How a three-helix minibinder meets the loop-and-strand face of a CYTH domain-containing protein

The target is a CYTH domain-containing protein from an unclassified member of the Elusimicrobiota. The surface covered by the binder is a patchwork. A short helix near the start of the chain (Ile5 to Asp8) runs into a long loop, Val9 to Asp15, that mixes greasy residues with the acids Asp12 and Asp15. Beside it lie the strand residues Lys52 and Tyr54, the turn from Tyr55 to Ile58, the Asn38–Ala39 loop, Tyr73, and the tail of the chain from Lys96 to Phe100.

Target: MNNFISNDVSLDVLDTESVLEVTSKNVLGFKKRFKFFNAHFEYKNFLGRKRKVYYSLIEKIYYDKNKIKIKLYGKMFAITLCGVENSGENYEKLKKLTGF

The binder is a 93-residue bundle of three helices. In the starting design, helices 1 and 2 make the main contacts: helix 1 lies along Tyr54 to Leu57, while helix 2 spans the tail, the Asn38 loop and Val13.

Starting design: GVKKIKKQINKIKKKIKKAVKKYKKAKKGGKKGKKLAKKISEKISIYLRQIAILLKLLEKAAKKLSKKARKDIKMIVIMLKNLIKRIKKLLKQ

Predicted complex (target, then binder):
């Protein structure tokens, strides 16, 4: 039974489906899919292993030379999404989703 | 782990506190202040969603801990749930 009259804040929030998916394509044509959820994003690294990055770990998100760049705290280099279709539009959607 | 999730929660909590301070200041302004306050309130709502998800992860991770450690985590969850409630009330004014 849903008890939305509770005296405490409900934690009934879902983060099981992606809200935005972006495909990056490097200069060699290899594609990498980024799935953005309400609190984190996921991608596969070069070893094919799934990685989760929570938005709280993001220092900044910026747009440079048609590339979407995600800089994490404590990392020297930003995660760079190259060759994204409608990259400017997807950048704005990403900022709105993450609050950056 | 629990320590990592707590660090993530603290980073979002800092963003929320900073944004609420700016919201209260902007809300007292005139027409331009109200417009800015609305934009800030939208960001606060995004952060509240993010911290609520992290709290759920914290609760899930804490189930694997000892009774003593779970008690400490329960207190943190209660404090943050109360913070979320107060902020939601503030945004409705």
């Amino acid at each position: 039974m849903n008890n939305f009259i509770s005296n405490d804040v409900s934690l009934d929030v879902l983060d099981t489906e992606s809200v935005l998916e972006v495909t990056s394509k490097n200069v060699l044509g290899f594609k990498k899919r980024f799935k953005f959820f309400n609190a984190h994003f996921e991608y596969k690294n070069f070893l094919g292993r799934k990685r989760k990055v929570y938005y709280s770990l993001i220092e900044k998100i910026y747009y440079d030379k048609n590339k979407i760049k995600i800089k994490l705290y404590g990392k020297m280099f930003a995660i760079t999404l190259c060759g994204v279709e409608n990259s400017g539009e997807n950048y704005e959607k990403l900022k709105k989703l993450t609050g950056f | 782990g629990v320590k990592k999730i707590k660090k993530q929660i603290n980073k979002i909590k800092k963003k929320i506190k900073k944004a609420v301070k700016k919201y209260k200041k902007a809300k007292k302004g005139g027409k331009k202040g109200k417009k800015l306050a609305k934009k800030i309130s939208e960001k606060i709502s995004i952060y509240l969603r993010q911290i609520a998800i992290l709290l759920k992860l914290l609760e899930k991770a804490a189930k694997k801990l000892s009774k003593k450690a779970r008690k400490d985590i329960k207190m943190i969850v209660i404090m943050l749930k109360n913070l979320i409630k107060r902020i939601k009330k503030l945004l409705k004014q």

The structures are models, and every effect on binding described here is a computed estimate, not a laboratory result.

1. The first step is Lys15→Arg/Lys56→Arg. Lys15, on helix 1, only grazes the target's Ile58 and Phe100; Lys56, on helix 2, hydrogen-bonds to the backbone of target Val13. The pair is strongly favored by the calculation and becomes the parent. Arg15 now hydrogen-bonds to the backbone of Tyr55, Ser56 and Ile58 and rests against Ser56 and Phe100, while Arg56 keeps the bond its predecessor had. Arginine is larger than lysine and has more hydrogen-bonding groups, which probably helps at 15, though the two mutations are not separated here.

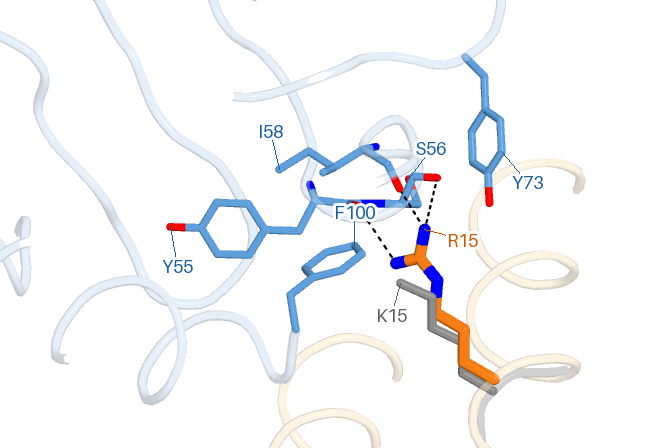
Close-up of Lys15→Arg, with the old side chain gray, the new one orange and target residues Tyr55, Ser56, Ile58, Tyr73 and Phe100 blue. Here and below, any dashes link polar atoms that lie close in one sampled model; the text follows the consensus of the predictions, so the two can differ.

2. Arg15→Lys/Tyr23→Leu comes next. Arg15 holds the backbone bonds just described; Tyr23, also on helix 1, has no steady contact with the target. This step is predicted to be severely damaging, and the parent stands. Lys15 falls back to grazing Ile58 and Phe100, and Leu23 touches nothing steadily. Since position 23 is away from the contacts, the loss of arginine's bonds is the likelier cause.

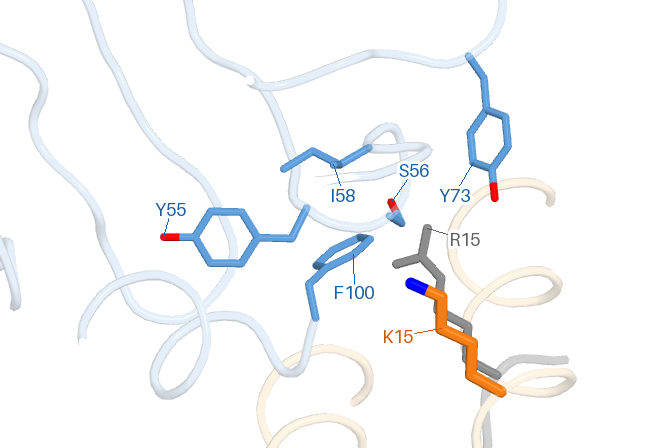
Close-up of Arg15→Lys, with target residues Tyr55, Ser56, Ile58, Tyr73 and Phe100.

3. Four mutations on helix 2 are combined: Lys43→Ala/Ile53→Leu/Arg56→Pro/Leu57→Arg. In the parent, Lys43 lies on Gly99, Ile53 nestles among Val13, Asp15, Asn38 and Ala39, Arg56 bonds to the backbone of Val13, and Leu57 covers Tyr54. The calculation strongly disfavors the set, so the parent is kept. The model cannot place any of the four new residues reliably. Proline at 56 cannot replace arginine's charge or its hydrogen bond, which may contribute, but four changes at once leave the blame shared.

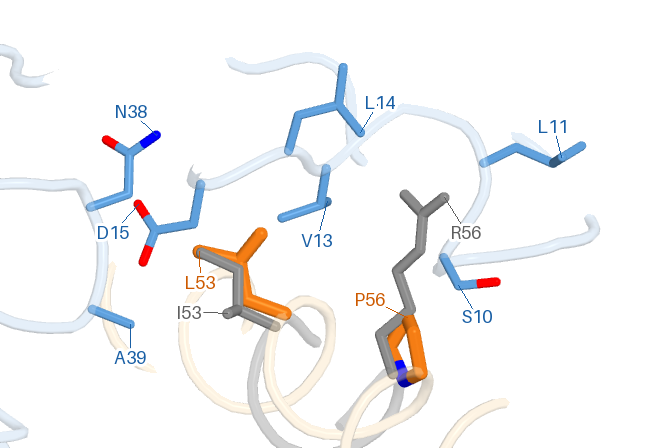
Close-up of Ile53→Leu and Arg56→Pro, the variant laid onto the parent's pose, with target residues Ser10, Leu11, Val13, Leu14, Asp15, Asn38 and Ala39.

4. Gln8→Glu/Arg15→Lys changes two helix 1 residues. Gln8 rests on Tyr54 and Ser56 and hydrogen-bonds to Ser56; Arg15 grips the 55–58 backbone. Together they are predicted to be highly damaging, and the parent is unchanged. Neither new side chain has a dependable position in the model. The return of the smaller lysine at 15 probably accounts for part of this; the share due to Glu8 cannot be read from the contacts.

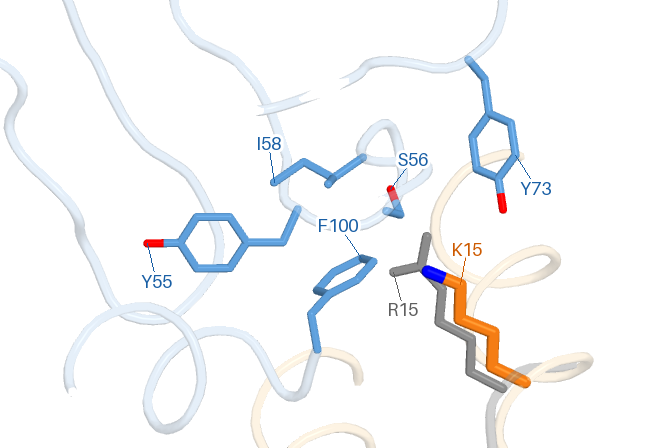
Close-up of Arg15→Lys, with target residues Tyr55, Ser56, Ile58, Tyr73 and Phe100.

5. In Lys11→Ser/Arg15→Lys, the first residue lies against Tyr73 and the second again supplies the backbone bonds. A large loss is predicted, and the parent carries on as before. Ser11 picks up a hydrogen bond to the backbone of Ser56 but gives up Tyr73, and Lys15 merely brushes Tyr55, Ile58 and Phe100. Serine is probably too short to replace lysine's reach, although the change at 15 confounds the comparison.

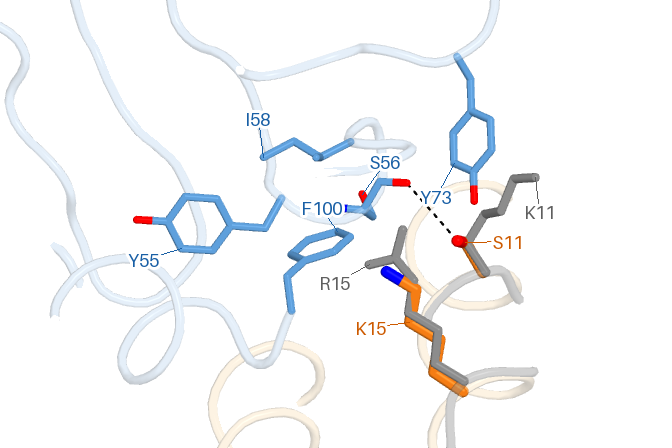
Close-up of Arg15→Lys and Lys11→Ser, with target residues Tyr55, Ser56, Ile58, Tyr73 and Phe100.

6. Gln8→Asp/Ile46→Val/Arg56→Lys/Leu57→Glu spreads over both helices. Gln8 touches Tyr54 and Ser56, Ile46 sits on Thr98 and Gly99, Arg56 bonds to the Val13 backbone, and Leu57 covers Tyr54. The set is predicted to be tolerated, with essentially no net change, and the parent is retained. Asp8 keeps its bond to Ser56 but leaves Tyr54; Val46 keeps Thr98 but not Gly99; Lys56 only skims Val13 and Leu14; Glu57 stays on Tyr54 and adds a hydrogen bond to it. Gains and losses may simply cancel.

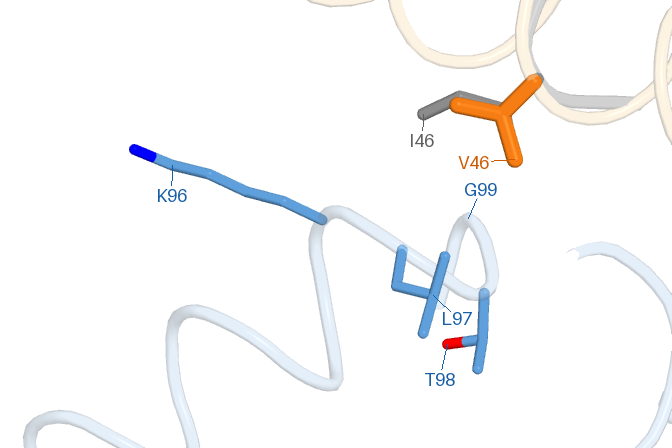
Close-up of Ile46→Val, with target residues Lys96, Leu97, Thr98 and Gly99.

7. Lys13→Ile/Ile46→Thr pairs a helix 1 residue that has no steady target contact with the helix 2 isoleucine on Thr98 and Gly99. The calculation disfavors it plainly, and the parent remains. Ile13 still makes no steady contact, while Thr46 keeps Thr98 and loses Gly99. Val46 had those same contacts in the neutral step 6, so threonine's greater polarity, rather than its smaller size, may be the problem, with Ile13 a possible contributor.

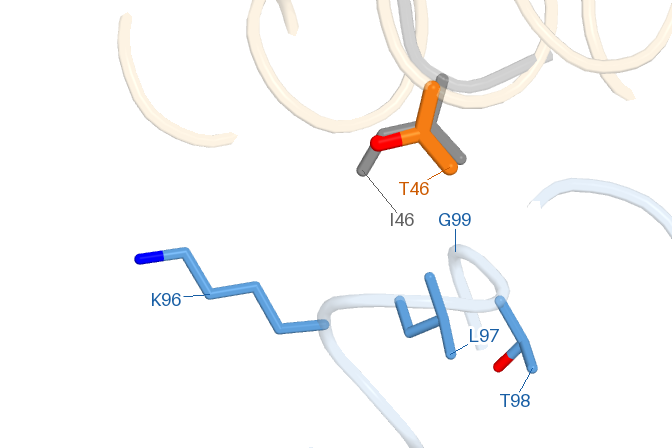
Close-up of Ile46→Thr, with target residues Lys96, Leu97, Thr98 and Gly99.

8. Two histidines enter helix 1 in Ile12→His/Arg15→His. Ile12 rests on Ser56, and Arg15 makes its usual backbone bonds. This is predicted to be badly damaging; the parent is not replaced. The model gives no trustworthy placement for either histidine. Histidine is shorter than arginine and usually less charged, a plausible reason for trouble at 15, but the effect of His12 is not isolated.

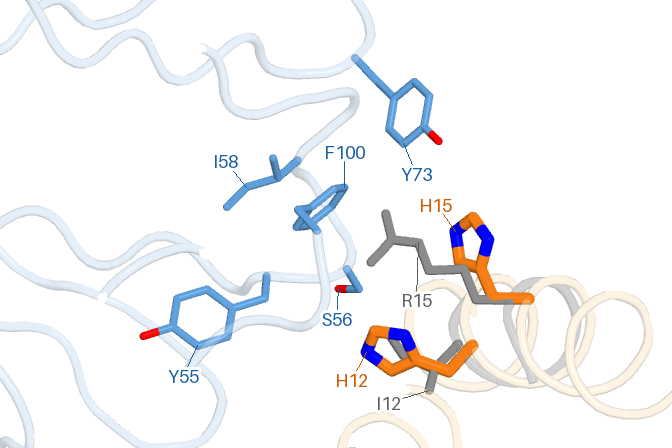
Close-up of Arg15→His and Ile12→His, the variant laid onto the parent's pose, with target residues Tyr55, Ser56, Ile58, Tyr73 and Phe100.

9. Ile53→Met/Glu59→Ser stays on helix 2. Ile53 fills the space between Val13, Asp15, Asn38 and Ala39, whereas Glu59 has no steady contact. Strongly disfavored by the calculation, the pair is dropped and the parent kept. Neither replacement can be positioned with certainty. Methionine is as greasy as isoleucine, so hydrophobicity alone does not explain the result; the different side-chain shape at 53 may matter.

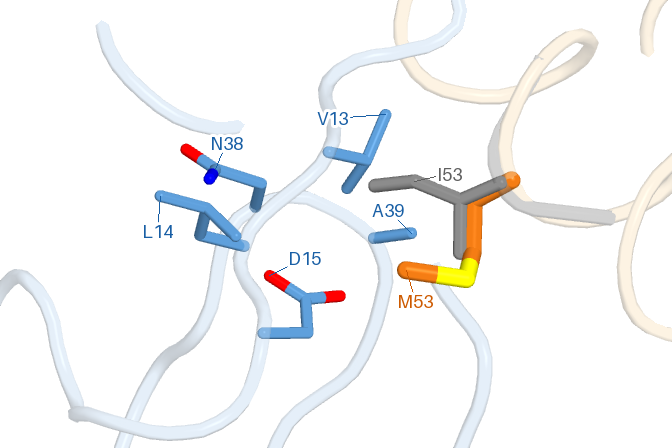
Close-up of Ile53→Met, with target residues Val13, Leu14, Asp15, Asn38 and Ala39.

10. Gln8→Ala/Lys11→Met makes helix 1 less polar. Gln8 touches Tyr54 and hydrogen-bonds to Ser56, and Lys11 lies on Tyr73. The step is predicted to be advantageous, and both mutations join the parent. Ala8 contacts Tyr54 and Leu57, with its own backbone now bonding to Ser56. Met11 reaches Ser56, Leu57 and Tyr73, and nearby Lys7 settles on Leu57. A greasy methionine probably suits Leu57 and Tyr73 better than a charged lysine, though Ala8 may share the credit.

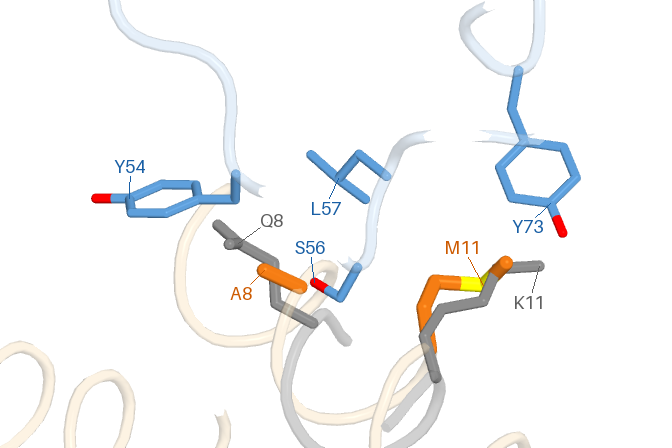
Close-up of Gln8→Ala and Lys11→Met, with target residues Tyr54, Ser56, Leu57 and Tyr73.

11. Lys43→His/Ala52→Gly returns to helix 2, where Lys43 covers Gly99 and Ala52 just grazes Val13. A large penalty is predicted, leaving the parent in place. His43 has no steady contact, Gly52 only skims Val9, and the whole binder shifts: Lys7 and Ala8 move to Tyr73, Ala8 loses its bond to Ser56, and Gln50 moves onto Ser56. Histidine's shorter reach may explain the lost contact at 43, but not necessarily the shift.

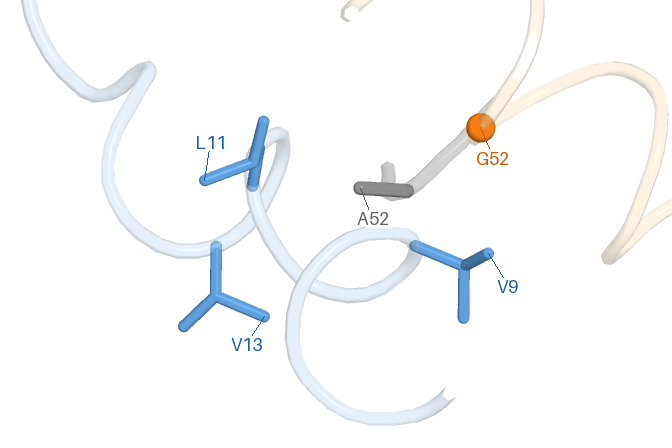
Close-up of Ala52→Gly, with target residues Val9, Leu11 and Val13.

12. Lys4→Ile/Ile12→Tyr/Tyr47→Asn/Ala52→Phe is a broader change. Lys4 lies on Leu57, Ile12 on Ser56, Tyr47 both covers Gly99 and bonds to its backbone, and Ala52 grazes Val13. The calculation disfavors the group heavily, and the parent holds. Phe52 spreads over Phe4, Ile5, Asp8 and Val9, Tyr12 gains a bond to the Tyr55 backbone, Asn47 keeps only the Gly99 bond, and Ile4 moves to Tyr73 and Gly74. The binder shifts again and Ala8 loses Ser56. Phenylalanine's bulk may help push it over, but the new contacts do not by themselves explain the loss.

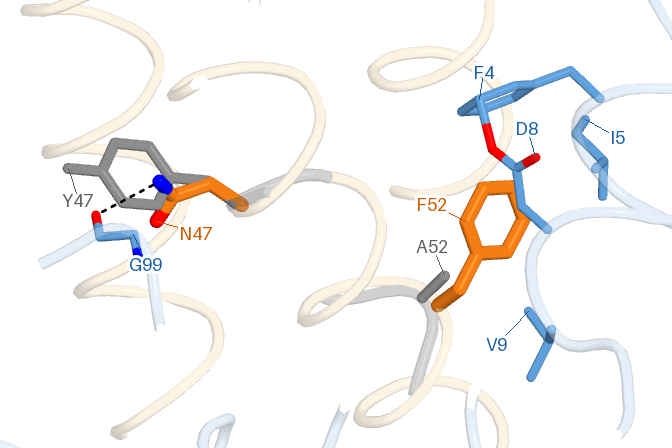
Close-up of Ala52→Phe and Tyr47→Asn, the old binder laid onto the new pose, with target residues Phe4, Ile5, Asp8, Val9 and Gly99.

13. Arg15→Ser/Arg49→His removes an arginine from each main helix. Arg15 bonds to the Tyr55, Ser56 and Ile58 backbone; Arg49 lies on Asn38. Severe damage is predicted, and the parent goes on unaltered. Neither new residue is placed reliably. Serine is small and uncharged, so it probably cannot do arginine's work at 15; what His49 contributes stays open.

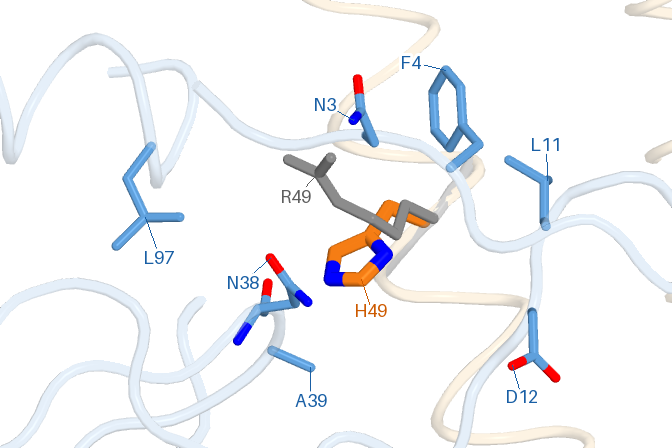
Close-up of Arg49→His, the variant laid onto the parent's pose, with target residues Asn3, Phe4, Leu11, Asp12, Asn38, Ala39 and Leu97.

14. Ile12→Phe/Arg15→Lys/Arg56→His/Lys88→Ile touches all three helices. Ile12 lies on Ser56, Arg15 holds the backbone, Arg56 rests on Val13 and Leu14, and Lys88 on helix 3 skims Val9 and Leu11. The combination is strongly disfavored by the calculation, so the parent persists. None of the four has a dependable modelled position. Lysine's poorer hydrogen bonding at 15 is a likely contributor, as in step 2, but the others cannot be cleared.

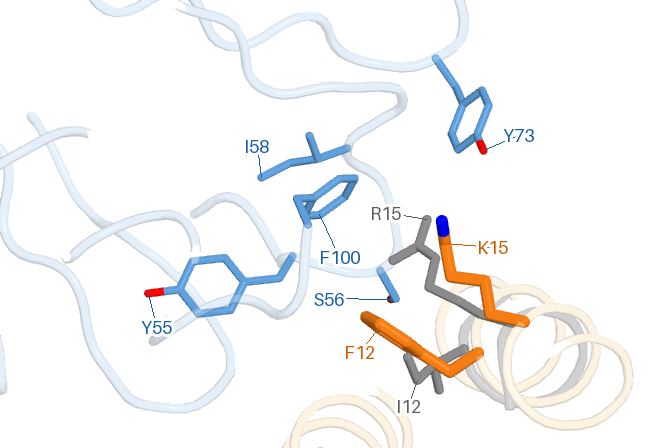
Close-up of Arg15→Lys and Ile12→Phe, the variant laid onto the parent's pose, with target residues Tyr55, Ser56, Ile58, Tyr73 and Phe100.

15. Ser45→Phe/Ile46→Val alters neighbors on helix 2. Ser45 has no steady contact, and Ile46 sits on Thr98 and Gly99. The result is predicted to be neutral, and the parent is not updated. Phe45 reaches Ser6 and Val9, Val46 keeps only Thr98, Arg49 gains a hydrogen bond to Asn38, and Arg56 one to the Leu11 backbone. The smaller valine's loss of Gly99 may offset some of these gains, but the contacts alone do not settle it.

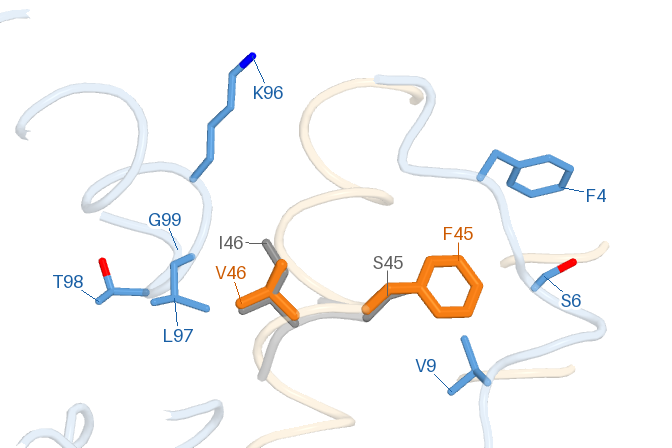
Close-up of Ile46→Val and Ser45→Phe, with target residues Phe4, Ser6, Val9, Lys96, Leu97, Thr98 and Gly99.

16. Ile12→Leu/Ala52→Lys/Leu57→Glu/Lys85→Arg changes one residue on helix 1, two on helix 2 and one on helix 3. Ile12 rests on Ser56, Ala52 grazes Val13, Leu57 covers Tyr54, and Lys85 has no steady contact. The set is favored by the calculation, and all four mutations enter the parent. Leu12 stays on Ser56, the binder's new Lys52 lies on Leu11, and Arg85 skims Ile5, Asp8 and Val9. Glu57 bonds to Tyr54 and forms a salt bridge with the target's Lys52, despite sitting near the like-charged Asp15. Leu55 and Lys81 also reach Leu11, while Ala8 loses Leu57 and Ile46 loses Thr98. The opposite charges of Glu57 and the target's Lys52 probably help, but no single mutation can claim the gain.

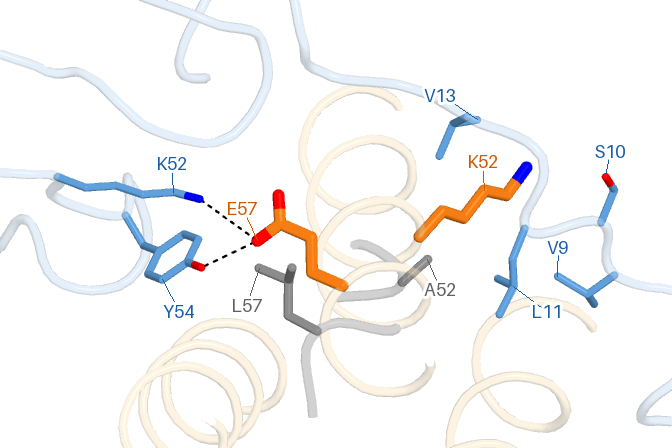
Close-up of Ala52→Lys and Leu57→Glu, with target residues Val9, Ser10, Leu11, Val13, Lys52 and Tyr54.

This last parent is the overall best, predicted to be far better than the start. It carries Ala8, Met11, Leu12, Arg15, Lys52, Arg56, Glu57 and Arg85.

Final design: GVKKIKKAINMLKKRIKKAVKKYKKAKKGGKKGKKLAKKISEKISIYLRQIKILLRELEKAAKKLSKKARKDIKMIVIMLKNLIRRIKKLLKQ

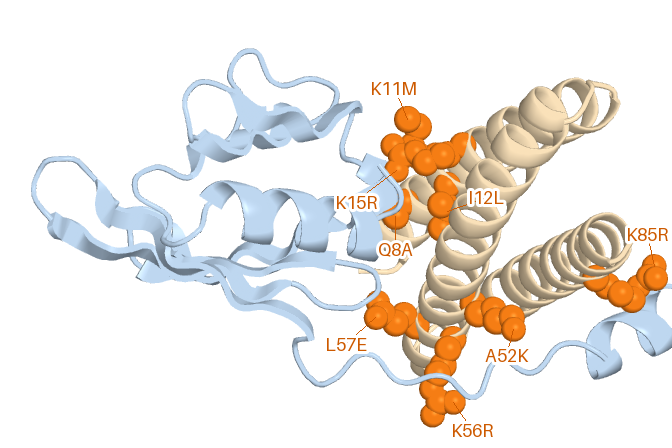
The whole final complex, target pale blue and binder pale orange, with the side chains that differ from the start shown as orange spheres.

What this target wants from a binder, as far as the predictions go, is a firm hold on its exposed backbone and a close fit around its loops. The clearest preference is arginine at binder position 15, facing Tyr55 to Ile58 and Phe100. Lysine there coincides with a large predicted loss each time, including once beside a change that touches nothing, and serine and histidine fare no better in their combinations.

Around it, helix 1 favors a small residue at 8 and a long, greasy one at 11, against Tyr54, Leu57 and Tyr73. At 12, isoleucine and leucine both suit Ser56; histidine, tyrosine and phenylalanine appear only in failing groups, so caution about them is provisional.

On helix 2, the predictions favor keeping isoleucine at 53, in the space between Val13 and Ala39, since leucine and methionine both appear in strongly disfavored sets. Position 46 accepts isoleucine or valine against the tail, with threonine doubtful. Lys43 and Tyr47 beside Gly99, and Arg49 beside Asn38, are best left alone, although their replacements were never tested singly. Arginine at 56 suits the acidic loop: in the final model it pairs with Asp12 and bonds to the backbone of Leu11 and Val13. Lysine is tolerated there in one mixed set.

At 52, a long, flexible lysine is accepted where glycine and phenylalanine accompany a shifted pose. At 57, glutamate can answer the target's Lys52 and Tyr54, with nearby Asp15 as a reason not to add more negative charge. What to avoid, above all, is trading away Arg15 for a contact elsewhere.